Scientist: The target is an HNH endonuclease signature motif containing protein from Geodermatophilaceae: MEVGHRQPTAKVRDAVLNRDGRCRYPDCERVASLDLDHIRPWRDDRPAAGQSAAENLQSLCREHHRAKHQLRWEVRMQPDGSIVWRNNLLDITATTRPGG

The starting nanobody, numbered sequentially like the target, is: QVQLVESGGGSVQAGGSLRLSCAASGKGYEILQIGWFRQAPGKEREGVAALIYIDSKGYYADSVKGRFTVSLDNAKNTVYLQMNSLKPEDTALYYCAAIAIPSYSKSPYDTDIYWGQGTQVTVSA

Predicted starting complex, target first:
């Protein structure tokens, strides 16, 4: 499902939204109007392939998509589908699971 | 531009409690997060807890989970750190730090970090 562009395909977008069910920010319940966020930030100095694959995307509401950047959260997808949020300023973590 | 004033430090015996305050002010800025840090003599500074304003949730280091609680008083723009079941190893200079953004900003990357001067906590065995 990977493509060579920054924007994910419709198929990848649908897979990510369906996988997540809601905004993946810790304890957020928003289920609509979700952005797709690159878990590892997009890098122009790297091959495009794989950077917009489903395993590097998560669903975030606009408010928490901005907060990820404003607060410089580090985010990582685990093999079991959980997402670990690490606050780089404080070295403190929180974890969310798919669907809540 | 953003000013942080810590208070509430002092001496207490092991098992005791203290409440620290971090009063934030700064015209023209929006406070997004306040974090608490501590540094003991001979040790590196470490993060203790944070409160993120948009969801009013506390986040904690493993060493203090279950003993420390952060809370926000919006009316006073003050974040509290309630410290219970204190141990001698909690002895440190405690600082707050804020992540804030100018109210006029159009970019989420315009945030900066502001530090308080610290308040001493001493826990006797």

Colleague: Every structure and binding outcome here comes from a model, not a measurement.

Scientist: Does L32D/Y59K hurt binding?

Colleague: Yes, severely, the model predicts. In the starting binder, CDR1's Leu32 rests against target Gln70 and Leu71, and CDR2's Tyr59 against target Trp73. The mutant has no reliable placement. Charges probably suit this largely hydrophobic surface poorly, though either mutation could be responsible.

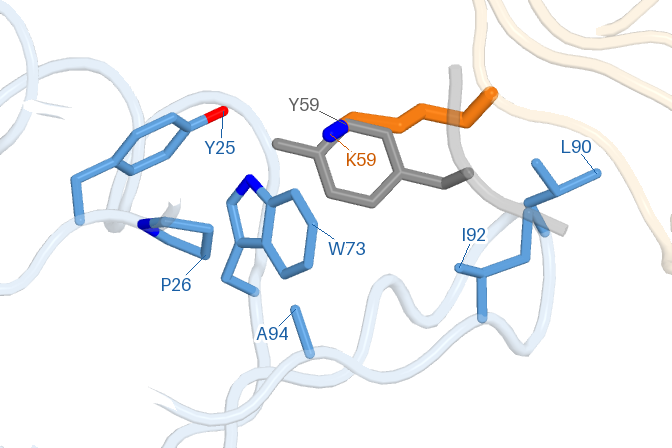
Y59K near target Tyr25, Trp73 and Ile92, with the old side chain gray, the new one orange and target residues blue. The close-ups each come from a single predicted structure, whose polar contacts are dashed; only those that persist from model to model count as bonds in the text.

Scientist: Does P108D weaken binding?

Colleague: No, it is predicted to strengthen it. In CDR3, Pro108 lies against target His69 and Gln70. Aspartate forms a salt bridge with target Arg66 and a hydrogen bond to Gln70, polar interactions that proline's ring cannot offer and that plausibly explain the gain. This mutant becomes the current lead.

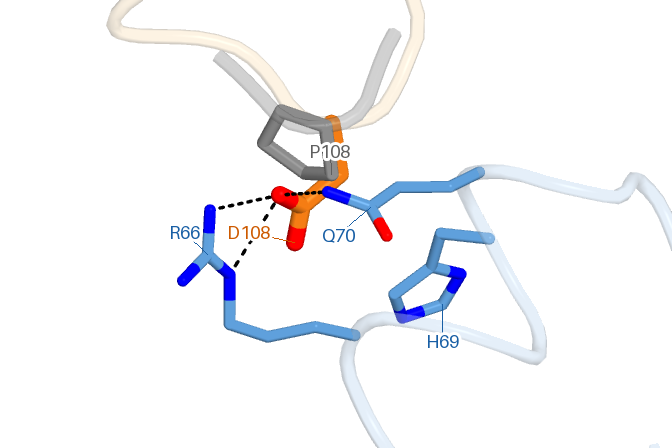
P108D with target Arg66, His69 and Gln70.

Scientist: How would you characterise Y59L/I113V?

Colleague: Favourable: predicted binding improves. In the current lead, Tyr59 touches target Ile92, and leucine adds target Asn87. CDR3's Val113 keeps isoleucine's contact with target Leu89. Binder Ala61 also reaches Ile92, while binder Lys57 trades its salt bridge with target Asp27 for a hydrogen bond to that residue's backbone. A closer fit against the target's strands may help, but neither mutation is isolated. Both carry forward.

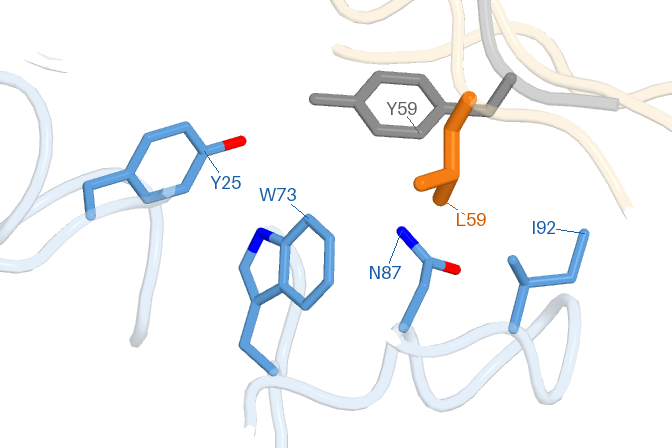
Y59L with target Trp73, Asn87 and Ile92.

Scientist: Does G35S/A50T outperform the current lead?

Colleague: No, it underperforms in the prediction. CDR1's Gly35 grazes target Leu90, and serine only grazes Leu89. CDR2's Thr50 meets Leu90 as alanine does, but binder Leu59 loses target Asn87 and Ala61 loses Ile92. Larger, more polar side chains may fit badly beside these leucines.

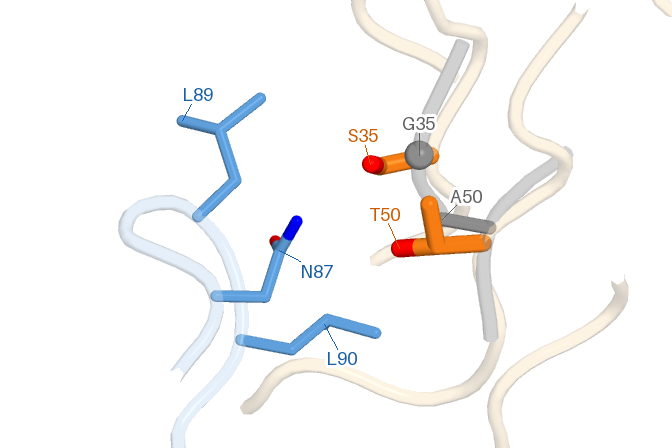
G35S/A50T with target Asn87, Leu89 and Leu90.

Scientist: What does D55Y/T111D do to affinity?

Colleague: It sharply reduces predicted affinity, leaving no credible complex. CDR2's Asp55 only brushes target Tyr25 and His64, whereas CDR3's Thr111 hydrogen-bonds to target Arg72 and the backbone of Gln70. Disturbing that network is a plausible cause, though the bulky Tyr55 may contribute.

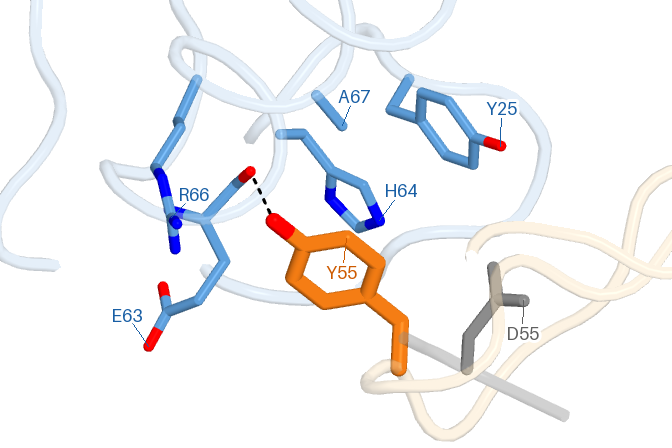
D55Y near target Tyr25, Glu63 and His64.

Scientist: Does Q33T/Y109S hurt binding?

Colleague: Yes, predicted binding falls. CDR1's Gln33 touches target Leu71 and hydrogen-bonds to Asn87, while the shorter threonine touches Leu90 instead. In CDR3, Ser109 keeps tyrosine's backbone hydrogen bond to target Arg72 but loses His69. Binder Phe37 also loses target Leu89, so the damage may spread beyond the mutations.

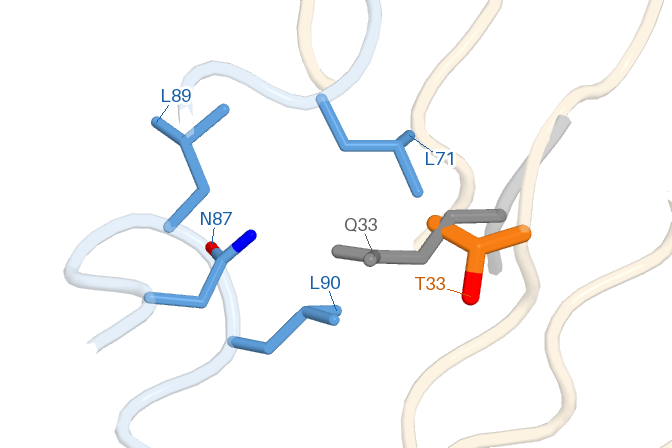
Q33T with target Leu71, Asn87 and Leu90.

Scientist: Does D108W/T111E weaken binding?

Colleague: Yes, greatly, according to the model, which cannot place the binder with confidence. Tryptophan cannot reproduce Asp108's salt bridge to target Arg66, and glutamate is longer than Thr111 and lacks its hydroxyl. Even with target Arg72 nearby, an acid at binder position 111 is evidently no guarantee of a fit.

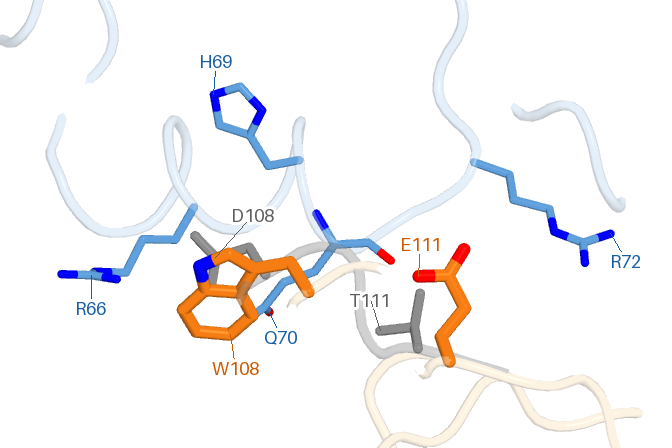
D108W/T111E near target Arg66, Gln70 and Arg72.

Scientist: How would you characterise L59F/Y109T?

Colleague: Neutral: predicted binding is about the same. Phe59 exchanges leucine's contacts with target Asn87 and Ile92 for Tyr25, Pro26, Trp73 and Ala94. Thr109 only skims target His69 and Arg72, which tyrosine engages. Gains and losses may cancel, and the current lead stays.

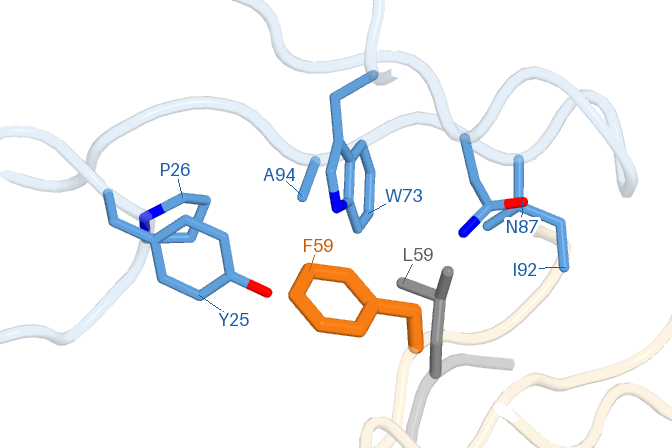
L59F with target Tyr25, Pro26, Trp73 and Ala94.

Scientist: Does I99V/T111S outperform the current lead?

Colleague: No, they are predicted to perform alike. In CDR3, Val99 keeps isoleucine's contact with target Leu71 but loses Leu89. Ser111 gives up threonine's packing against target Gln70 yet retains the hydrogen bonds to Gln70 and Arg72. That suggests the hydroxyl matters more than the methyl group.

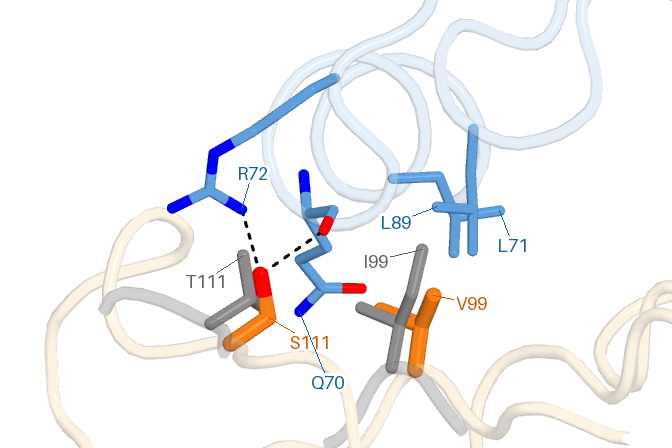
I99V/T111S with target Gln70, Leu71, Arg72 and Leu89.

Scientist: What does T111L do to affinity?

Colleague: It lowers predicted affinity drastically. Leucine loses threonine's hydrogen bonds and hardly reaches target Gln70 or Arg72, and binder Asp108 loses its packing against Arg66. This mutation stands alone, so together with the serine result it points to a need for a small hydroxyl side chain.

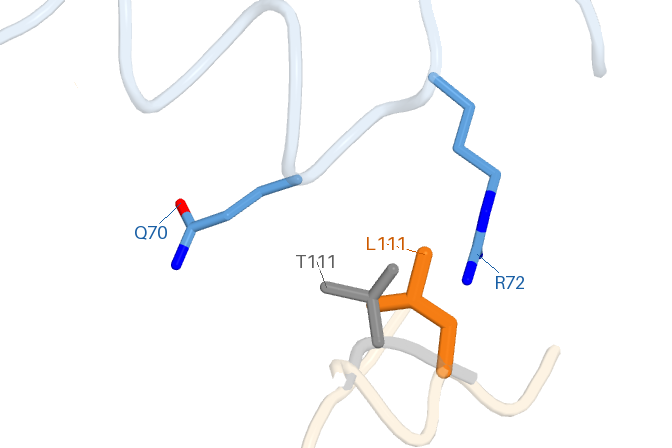
T111L with target Gln70 and Arg72.

Scientist: Does K57Y/D108N hurt binding?

Colleague: No, predicted binding is essentially unchanged. CDR2's Tyr57 replaces lysine's hydrogen bond to the backbone of target Asp27 with packing against Pro26 and Asp27. Asn108 loses the salt bridge to target Arg66 but keeps the hydrogen bond to Gln70. Either the charge is dispensable or other contacts compensate.

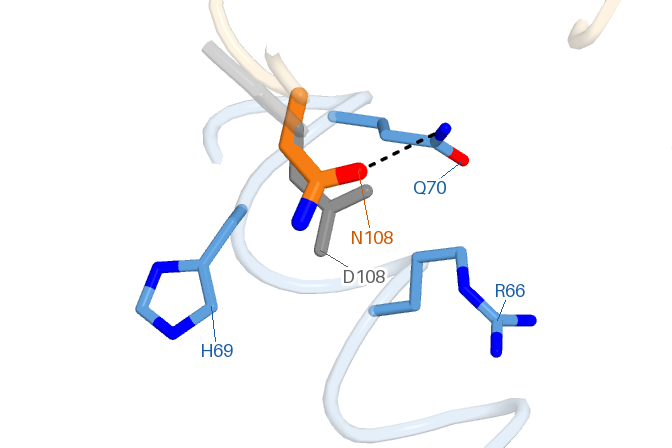
D108N with target Arg66, His69 and Gln70.

Scientist: Does L32Y/I54M weaken binding?

Colleague: Yes, the predicted loss is large. Tyr32 touches target Gln70 just as leucine does, and CDR2's Met54 keeps isoleucine's contact with target Glu63 while adding Ala67. The contacts do not explain this result.

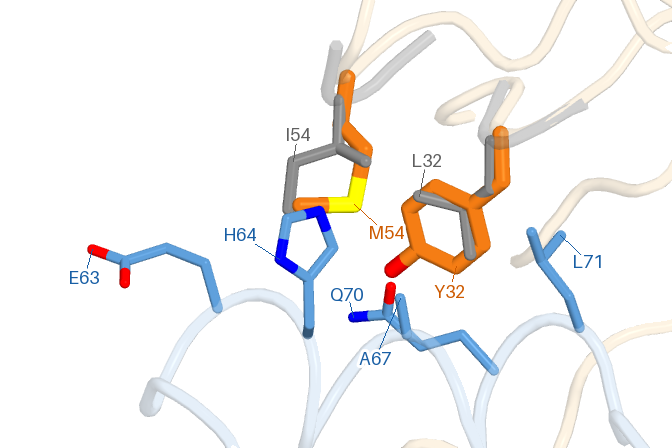
L32Y/I54M with target Glu63, Ala67 and Gln70.

Scientist: How would you characterise Y104S?

Colleague: Neutral, the model says. Neither tyrosine nor serine at this CDR3 position makes lasting contact with the target, which probably explains why the ring is expendable.

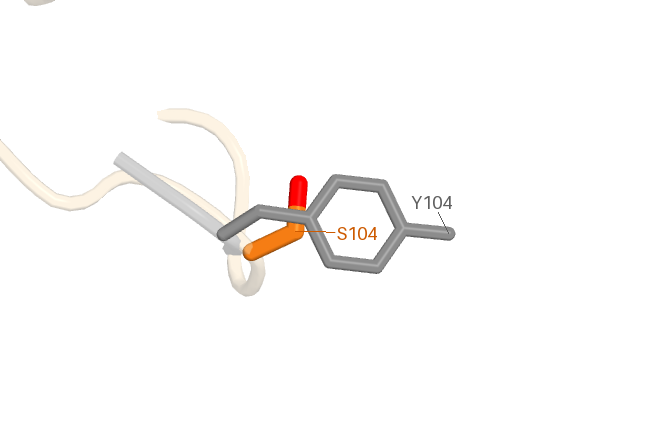
Y104S, with no target residue close enough to be drawn.

Scientist: Does L59Q/D108Q outperform the current lead?

Colleague: No, it falls far behind in the prediction, with no dependable binding arrangement. Gln59 puts a polar amide where leucine meets target Asn87 and Ile92. Gln108 lacks aspartate's charge for target Arg66 and is longer than the tolerated asparagine. Either could be the problem.

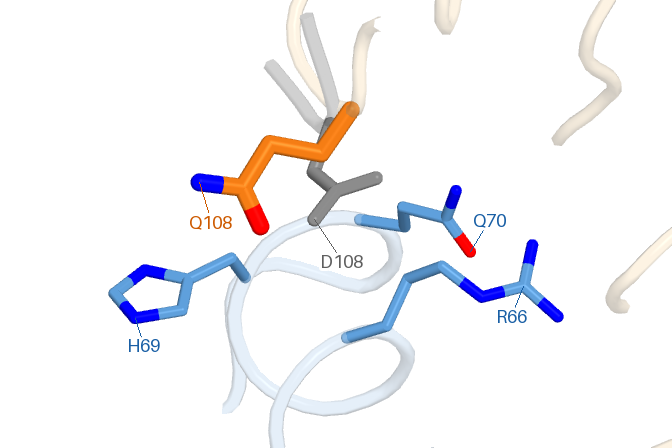
D108Q near target Arg66, His69 and Gln70.

Scientist: What does I54Y/D108Q do to affinity?

Colleague: It reduces predicted affinity steeply. Tyr54 loses isoleucine's contact with target Glu63 and finds no steady replacement. Gln108 gives up target Arg66 and Gln70, making just a backbone hydrogen bond to Arg72, and binder Leu59 and Ala61 leave target Ile92. Both mutants with Gln108 fare badly, which makes it suspect, but each carries another mutation.

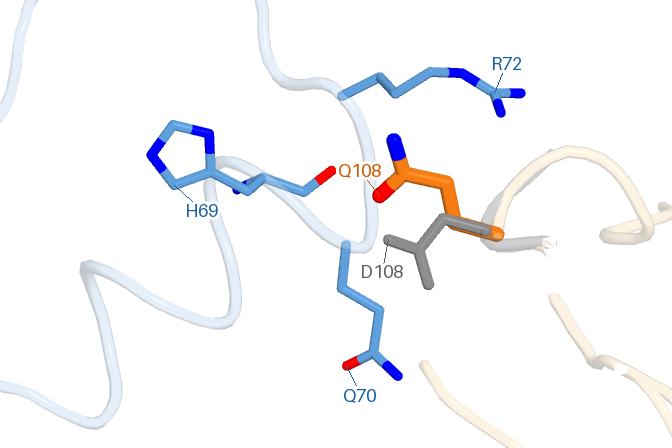
D108Q with target His69, Gln70 and Arg72, the old binder laid onto the new pose.

Scientist: Does Y109E hurt binding?

Colleague: No, modelled binding holds about level. Glutamate loses tyrosine's contact with target His69 but keeps the backbone hydrogen bond to Arg72. The ring therefore seems optional, making Q33T the likelier cause of the drop with Q33T/Y109S.

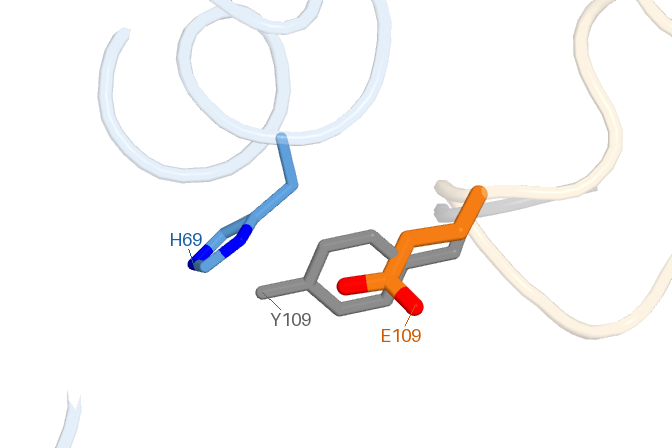
Y109E with target His69.

Scientist: Does I52F/I54V weaken binding?

Colleague: No, it is predicted to strengthen it. CDR2's Ile52 touches target Trp73, while phenylalanine spans both Trp73 and Leu71. The smaller Val54 still meets target Glu63. The aromatic ring may cover this hydrophobic patch better, though the mutations are not tested separately. Both carry forward.

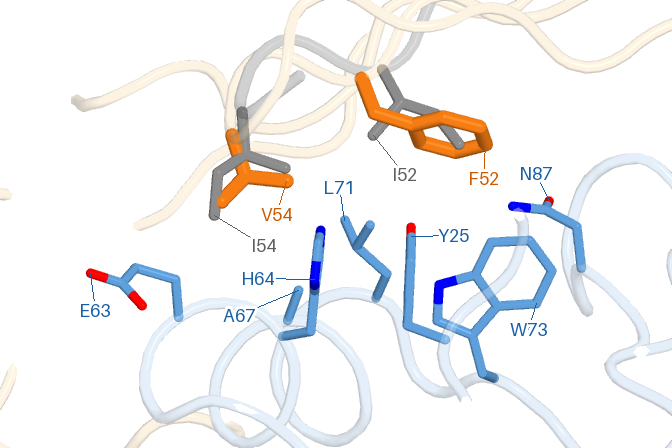
I52F/I54V with target Glu63, Leu71 and Trp73.

Scientist: Which design is best overall?

Colleague: That one, I52F/I54V/Y59L/P108D/I113V relative to the start. Its predicted binding is far better than the starting design's, and its interface is confidently modelled. Its sequence is: QVQLVESGGGSVQAGGSLRLSCAASGKGYEILQIGWFRQAPGKEREGVAALFYVDSKGLYADSVKGRFTVSLDNAKNTVYLQMNSLKPEDTALYYCAAIAIPSYSKSDYDTDVYWGQGTQVTVSA

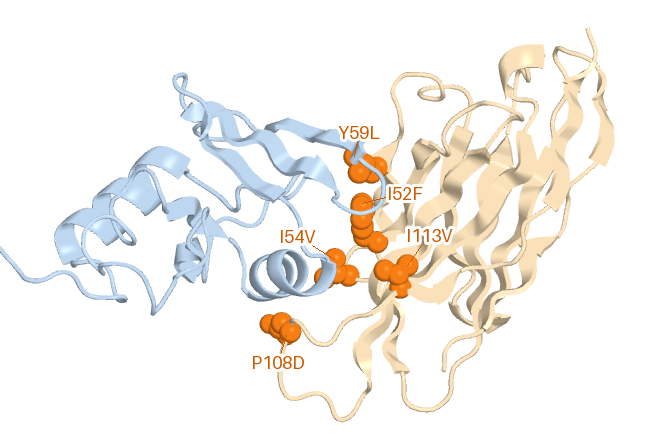
The final complex, target pale blue and binder pale orange, with side chains that differ from the start as orange spheres.

Scientist: What does this target want from a binder?

Colleague: The predictions favor hydrophobic cover over target Leu71, Trp73, Leu89, Leu90 and Ile92, supplied by binder Phe37, Ala50, Phe52, Leu59, Ile99 and Val113. They also favor short polar side chains beside target Arg66, Gln70 and Arg72. That means threonine or perhaps serine at binder position 111, and aspartate or perhaps asparagine at 108. Binder Gln33, hydrogen-bonded to target Asn87, looks worth keeping, while positions 104 and 109 tolerate change.

The clearest thing to avoid is leucine at binder position 111. Paired mutations also warn, less conclusively, against acids there, glutamine or tryptophan at 108, lysine or glutamine at 59, aspartate or tyrosine at 32, methionine or tyrosine at 54, and added bulk at 35, 50 and 55.